Side-chain swaps in a nanobody designed against methylated-DNA--protein-cysteine methyltransferase

The target is methylated-DNA--protein-cysteine methyltransferase from Alphaproteobacteria.

Target sequence: MSQLSLHSPLGPLTLSEDEGAIVALDWGWGRDQSETPLLVRARDMLERYFDGEAENFDLPLAPFGTAYRQRVWSALRDIPYGSTTNYKKLAEIAGGSARSIGGAMATNPIPILIPCHRVLGSRGLGGYSGEGGLDDKEFLLGLEQQRHEA

Starting nanobody, numbered sequentially along the chain: QVQLVESGGGLVQAGGSLRLSCAASGRTFRTVFIGWFRQAPGKEREFVAAILWRAGDTYYADSVKGRFTISRDNAKNTVYLQMNSLKPEDTAVYYCAALNRVRGITDPEKYNYWGQGTQVTVSS

The two are predicted to dock like this:
Amino acid sequence: MSQLSLHSPLGPLTLSEDEGAIVALDWGWGRDQSETPLLVRARDMLERYFDGEAENFDLPLAPFGTAYRQRVWSALRDIPYGSTTNYKKLAEIAGGSARSIGGAMATNPIPILIPCHRVLGSRGLGGYSGEGGLDDKEFLLGLEQQRHEA
Amino acid sequence: QVQLVESGGGLVQAGGSLRLSCAASGRTFRTVFIGWFRQAPGKEREFVAAILWRAGDTYYADSVKGRFTISRDNAKNTVYLQMNSLKPEDTAVYYCAALNRVRGITDPEKYNYWGQGTQVTVSS
Repeated sequence: MSQLSLHSPLGPLTLSEDEGAIVALDWGWGRDQSETPLLVRARDMLERYFDGEAENFDLPLAPFGTAYRQRVWSALRDIPYGSTTNYKKLAEIAGGSARSIGGAMATNPIPILIPCHRVLGSRGLGGYSGEGGLDDKEFLLGLEQQRHEA
Repeated sequence: QVQLVESGGGLVQAGGSLRLSCAASGRTFRTVFIGWFRQAPGKEREFVAAILWRAGDTYYADSVKGRFTISRDNAKNTVYLQMNSLKPEDTAVYYCAALNRVRGITDPEKYNYWGQGTQVTVSS
């Protein structure tokens, strides 16, 4: 397993790769640094994203989880940059309920690249599993909304 | 637009200390780093220190490591540069600057907004 860290407005982030796919994004600076082609590409995409550019993150991702959670994460990847959805619509696509969707989002191993921040609750932001919680979600949504809507 | 106003410069004897302030105002949402640069007469602006605006992580030029500390007061939208053990070669105009990018913290050409500068003079 290889790692590469980057700076972000949310603090340091670390990408992890295994067998040619991204498997994790964590807060904090990693102990190991390896500039594999995939990790460099993913870092460059994230840096452009944080600089305000629309990024689709067309990357091989291999999040570990149950078959259901993988369906939820796959559906999350289809939410475009600058767009949002809600728990009900996501449940219609992936199955389950708002509660089971929330559980899948809380366990998202590759936040940002799997854009759970784009899913809103019925009366507000809902939750967010990133280190800064709802403040990070609000930042990510603001970044995607303010910078391209001119 | 981000507006940056430096203060706290002055004359100090070698071995002494000064604290510079950089008050930030305006639309700071896109700000990633606040950095300090300095420019001695006849020289290019050189990187001194930077802080992640939101997260607070800090970075220093080798020439000031261990002597200078950058910090931030979230309530005042103000960044500080505490300068200890000052040397005559620290004499310069010190500039505060804001960077909207995640890379290029040491490159003055990447910074989007600049303060007017504050003079620091270290006498022997």

All structures and outcomes here come from computed predictions of the interface, not from measurements of binding.

In round 1, Arg30→Met/Val102→Ala is computed to be unfavorable relative to the starting design, which serves as the template. The swaps remove a positive charge from CDR1 and shorten a hydrophobic side chain in CDR3. Neither design settles into a reliable position on the target, so there are no contacts to explain the difference.

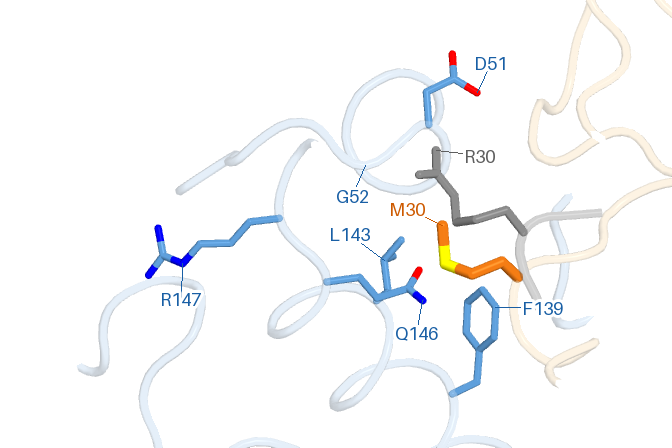
The Arg30→Met swap with target Asp51, Leu143 and Arg147, showing the old side chain in gray, the new one in orange and target residues in blue. These views use one predicted model apiece and draw its polar contacts as dashes; some don't hold up in repeat predictions, and the text doesn't count them.

Round 2 brings Thr31→Ile/Thr106→Asp, and the modelled interface deteriorates. One threonine, in CDR1, becomes larger and nonpolar, while the other, in CDR3, becomes acidic. The binding mode remains uncertain, and the loss cannot be assigned to either swap.

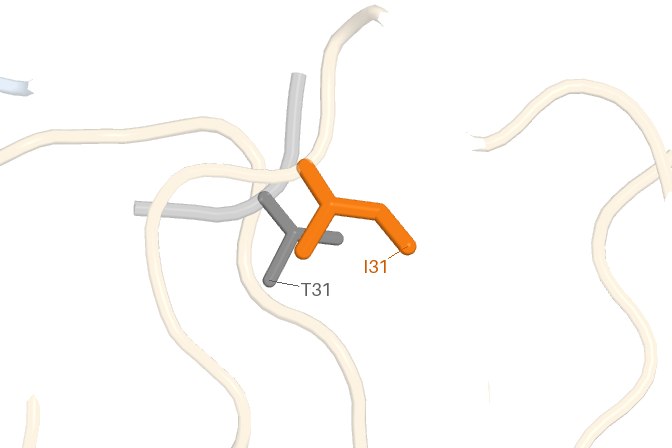
The Thr31→Ile swap, with no target residue near enough to be drawn.

Arg103→Asn, in round 3, is expected to hurt. Asparagine can still form hydrogen bonds from this CDR3 position, but it lacks arginine's reach and charge. Those properties may matter, although neither model places the nanobody well enough to show a partner.

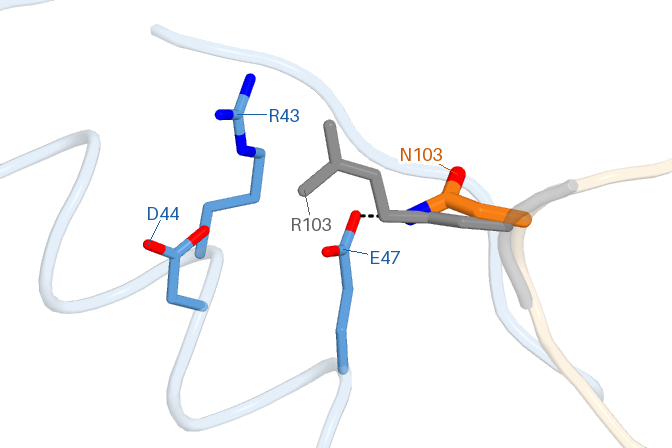
The Arg103→Asn swap with target Arg43, Asp44 and Glu47.

In round 4, Arg54→Lys underperforms in silico. This CDR2 swap keeps the positive charge while replacing the flat guanidinium group with a compact amine. Charge alone therefore seems not to account for the preference for arginine, though there are no dependable contacts to compare.

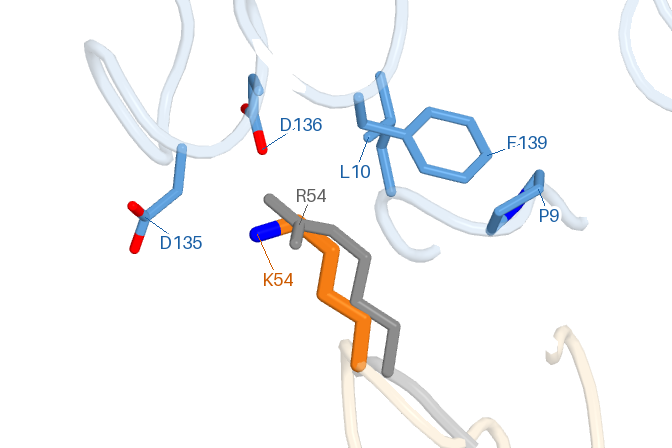
The Arg54→Lys swap with target Pro9, Leu10, Asp136 and Phe139.

Round 5 tests Arg54→Asn/Ala55→Glu, which is predicted to be damaging. These adjacent CDR2 swaps remove a positive charge and add a negative one. The nanobody still has no well-defined placement, leaving the cause open.

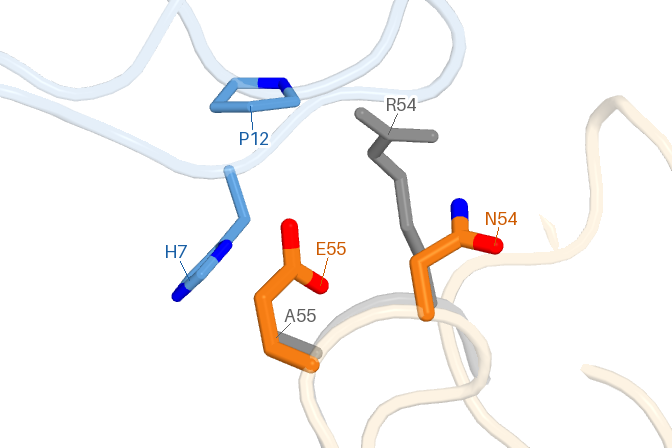
The Arg54→Asn/Ala55→Glu swaps with target His7 and Pro12, with the old binder superimposed on the new pose.

With Phe29→Ser in round 6, the modelled interface deteriorates. A large aromatic ring in CDR1 gives way to a small polar group. The ring could pack against the target or support its own loop, but the models are too uncertain to distinguish these roles.

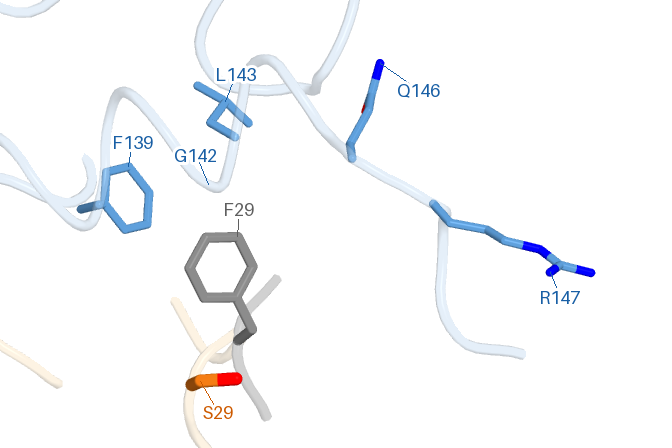
The Phe29→Ser swap with target Phe139, Gly142, Leu143 and Arg147.

The round 7 pair, Arg54→Leu/Ala55→Ser, is computed to be unfavorable. CDR2 gains a branched hydrocarbon in place of its arginine and a hydroxyl next door. No trustworthy docking arrangement emerges, and the two effects cannot be separated.

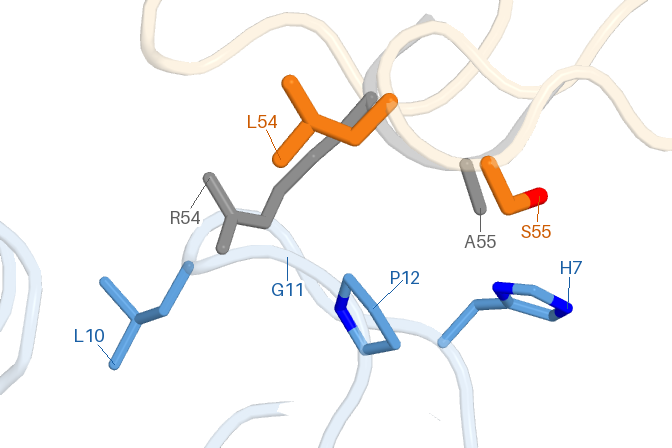
The Arg54→Leu/Ala55→Ser swaps with target His7, Leu10, Gly11 and Pro12, with the old binder superimposed on the new pose.

In round 8, Arg54→Pro/Asn100→Gln is expected to hurt. Proline restricts the CDR2 backbone and removes a charge, while glutamine lengthens an amide side chain in CDR3. Either could be responsible, as the position on the target remains unresolved.

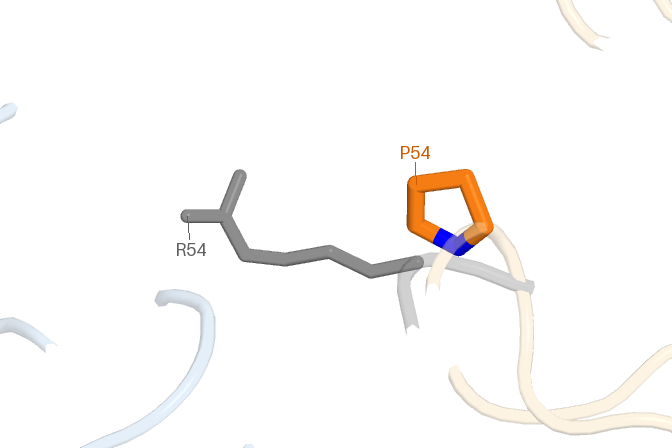
The Arg54→Pro swap, with the old binder superimposed on the new pose and no target residue near enough to be drawn.

Tyr59→Asn underperforms in silico in round 9. This CDR2 position retains a group capable of hydrogen bonding but loses its aromatic ring and much of its length. Neither model offers a credible set of contacts to account for the result.

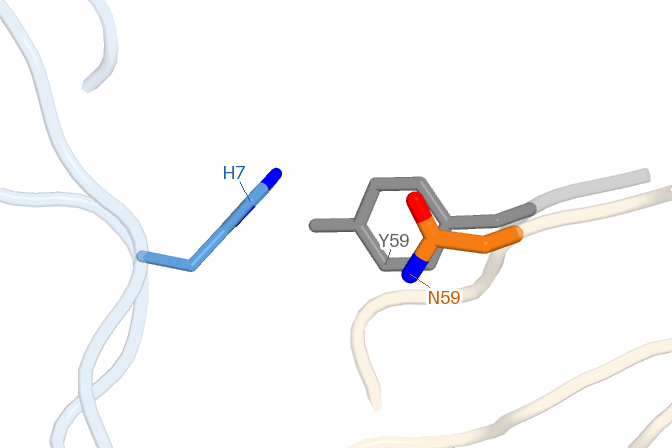
The Tyr59→Asn swap with target His7.

Round 10 tries Tyr59→Ser, and the swap is predicted to be damaging. Serine keeps a hydroxyl but holds it much closer to the backbone. Together with the asparagine result, this suggests that tyrosine's ring or reach matters, though the binding mode is still undetermined.

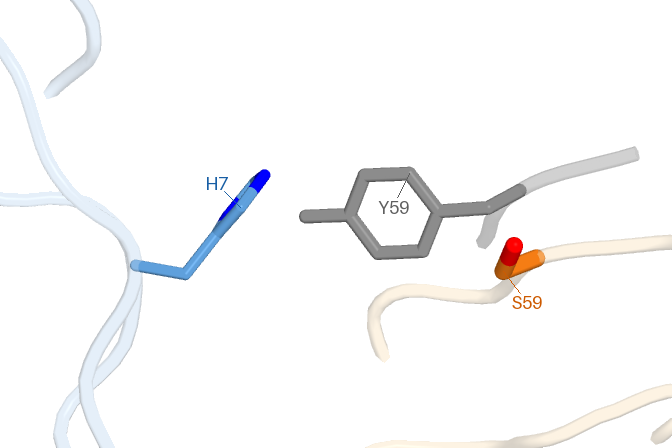
The Tyr59→Ser swap with target His7.

In round 11, Ala55→His/Asn100→His improves the modelled interface, and the variant becomes the template. The nanobody now adopts a well-defined position. In CDR2, His55 hydrogen-bonds to the backbone of target Leu10 and rests against Leu10 and Gly11. In CDR3, His100 only grazes target Asp51.

Histidine plausibly suits this target loop because it combines a flat ring, which can lie close to a glycine, with nitrogens that can engage the backbone. His55 has the more substantial contacts, but the swaps arrive together and neither can take sole credit.

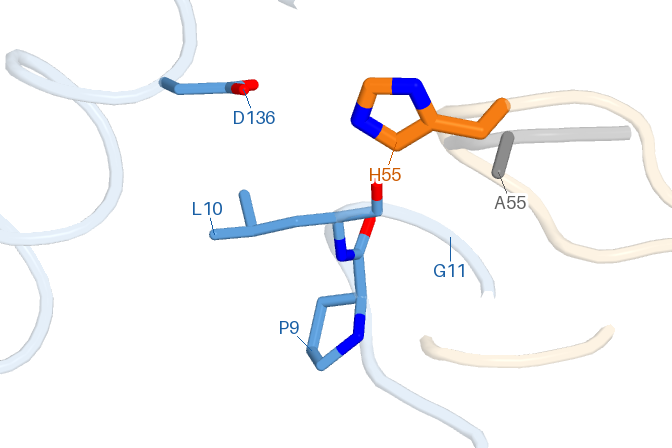
The Ala55→His swap with target Pro9, Leu10, Gly11 and Asp136.

Arg27→Asn, in round 12, is predicted to be advantageous and is carried into the template. The CDR1 arginine only brushes Glu149 and Ala150 at the target's C-terminus, and the asparagine makes no consistent contact. The contacts do not explain the gain, although they suggest that the long, charged side chain contributes little here.

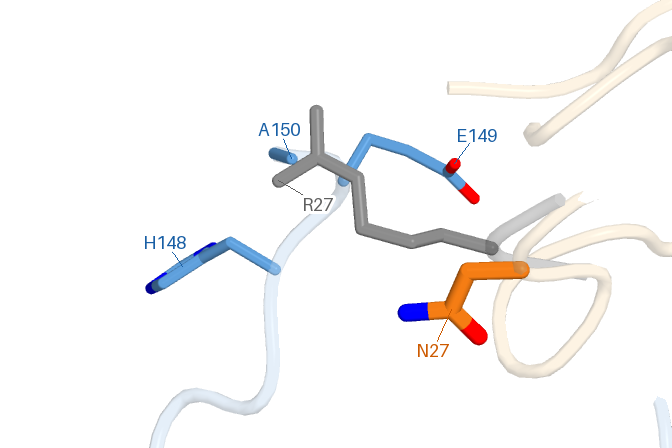
The Arg27→Asn swap with target His148, Glu149 and Ala150.

In round 13, His55→Leu makes the modelled interface deteriorate sharply. In the current template, His55 lies against target Gly11, though its earlier hydrogen bond is not evident. With leucine, the nanobody loses its defined placement. This single swap shows that the histidine matters to the model and suggests that its flat, polar ring fits the loop in a way that branched hydrophobic bulk does not.

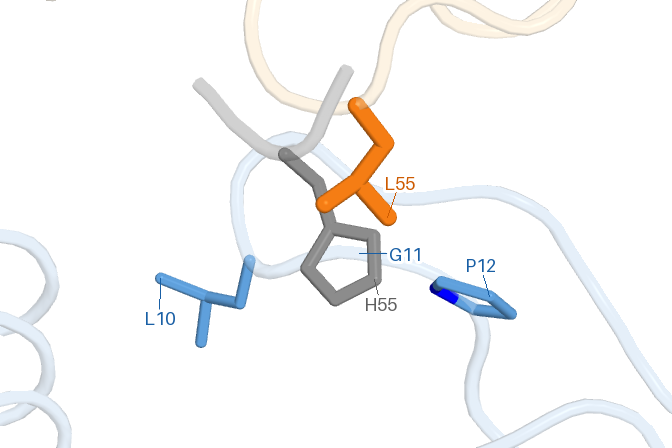
The His55→Leu swap with target Leu10, Gly11 and Pro12.

Round 14 introduces Arg30→Lys, which is computed to be unfavorable. From CDR1, Arg30 hydrogen-bonds to the backbone of target Asp51 and leans on Leu143 in a target helix. Lysine loses both interactions and makes only glancing contact with target Gln146. Since the charge is unchanged, the likely advantage of arginine lies in its length and its broad array of hydrogen-bond donors.

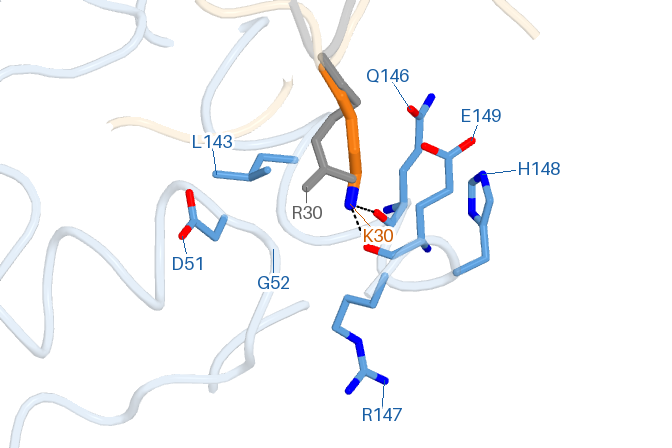
The Arg30→Lys swap with target Asp51, Leu143 and Gln146.

Val102→Ser, in round 15, is expected to hurt severely. The CDR3 valine nestles against target Pro9 and Glu47, while its backbone hydrogen-bonds to target Asp51. With serine, the complex is no longer reliably predicted. Serine has the same backbone groups, so the loss probably reflects missing nonpolar packing, which may also hold that hydrogen bond in position. This reading is consistent with the paired alanine swap in round 1.

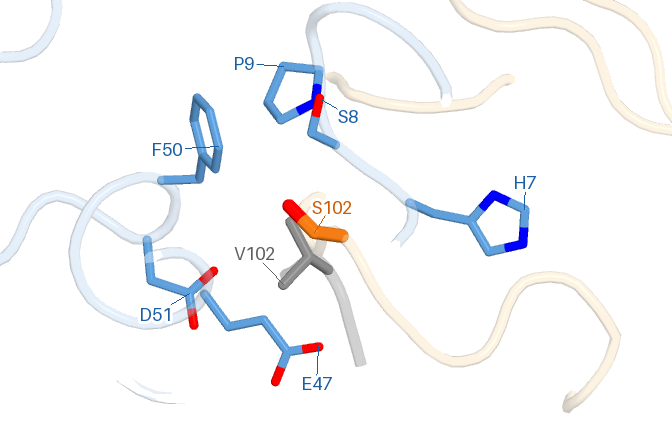
The Val102→Ser swap with target Ser8, Pro9, Glu47 and Asp51.

In round 16, Phe33→Leu underperforms in silico by a wide margin. Phe33, in CDR1, sits against His7 on a target strand, whereas the leucine variant has no dependable binding mode. Hydrophobicity alone appears insufficient, and a broad aromatic face may be needed to meet the histidine ring or brace the neighboring nanobody loops.

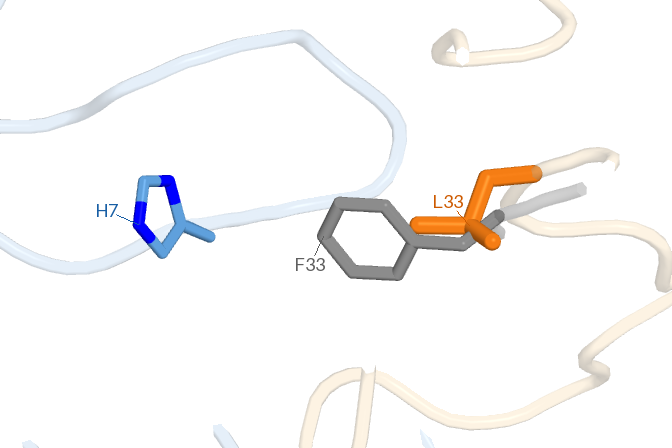
The Phe33→Leu swap with target His7.

Round 17 makes the swap Leu52→Asn, and the modelled interface improves greatly, so this variant becomes the template. In CDR2, the leucine's packing against target Gly11 is exchanged for a hydrogen bond from asparagine to the backbone of target Ser8. Binder Val102 also gains contact with Ser8. A short amide can satisfy an exposed backbone group as leucine cannot, and the added valine contact suggests a closer fit around this loop.

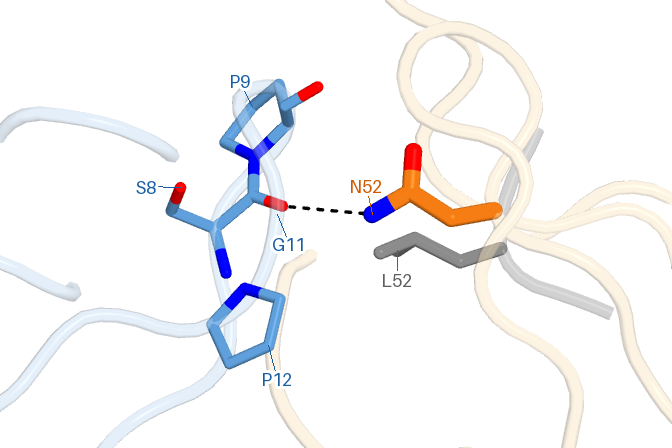
The Leu52→Asn swap with target Ser8, Pro9, Gly11 and Pro12.

In round 18, Phe33→Ser/Arg54→Val is predicted to be highly damaging. In the template, Phe33 contacts target His7, and Arg54 lies along target Pro9 and Phe139. Both replacements are much smaller, and the nanobody can no longer be placed with confidence. Lost packing is a plausible cause, in keeping with earlier swaps at both positions, but the share due to each is unknown.

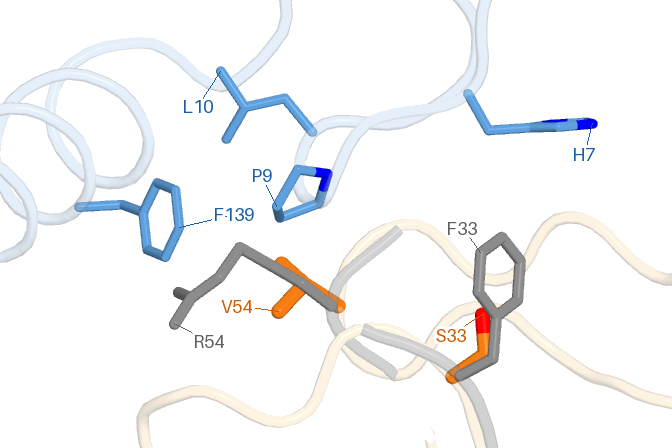
The Phe33→Ser/Arg54→Val swaps with target His7, Pro9, Leu10 and Phe139, with the variant superimposed on the earlier design's pose.

The best design overall is the round 17 template, which carries Arg27→Asn/Leu52→Asn/Ala55→His/Asn100→His. It far outperforms the starting nanobody in silico and has a confidently predicted interface.

Final nanobody sequence: QVQLVESGGGLVQAGGSLRLSCAASGNTFRTVFIGWFRQAPGKEREFVAAINWRHGDTYYADSVKGRFTISRDNAKNTVYLQMNSLKPEDTAVYYCAALHRVRGITDPEKYNYWGQGTQVTVSS

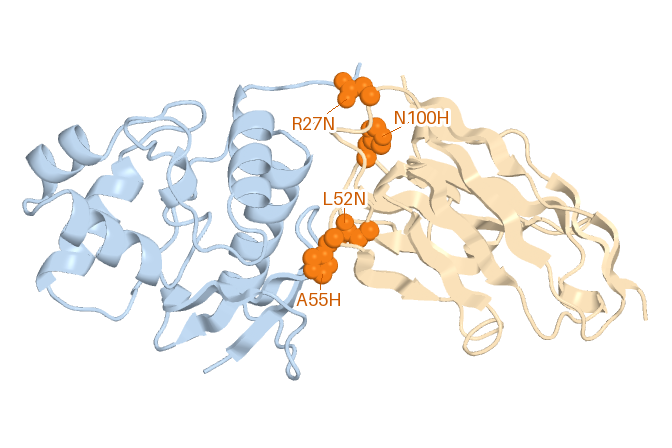
The whole final complex, with the target in pale blue, the binder in pale orange and side chains that differ from the start as orange spheres.

The predictions favor a binder that surrounds the target's strand and loop from His7 to Gly11. Target His7 is met by the aromatic rings of binder Phe33 and Tyr59, the latter also forming a hydrogen bond, and by Val102 and Ile105. Target Pro9 is covered by binder Val32, Arg54 and Val102. The rest of the loop favors polar side chains of suitable shape, with the short amide of Asn52 bonding to the Ser8 backbone and the ring of His55 against Leu10 and Gly11. Binder Val32 and Ile105 are never varied, so their importance is inferred from contacts alone.

Around this center, the models favor an aromatic residue at binder position 29, against target Phe139, Gly142, Leu143 and Arg147. They also favor arginine at position 30 to reach the target Asp51 backbone, at 54 to span target Pro9 and Phe139, and at 103 to form salt bridges with target Asp44 and Glu47, despite the like charge of target Arg43 nearby. The preferences at 29, 54, 59 and 103 rest largely on comparisons between uncertainly placed designs. At the edge, asparagine is preferred to arginine at position 27, where it touches target Glu149 in the final model.

The predictions argue against replacing the aromatic rings at binder positions 29, 33 and 59 with smaller side chains, shrinking Val102, or shortening Arg103 to a neutral amide. They also disfavor treating lysine as a stand-in for arginine at 30 or 54, and placing leucine at 52 or 55, where the target's loop is better matched by an amide and a histidine ring.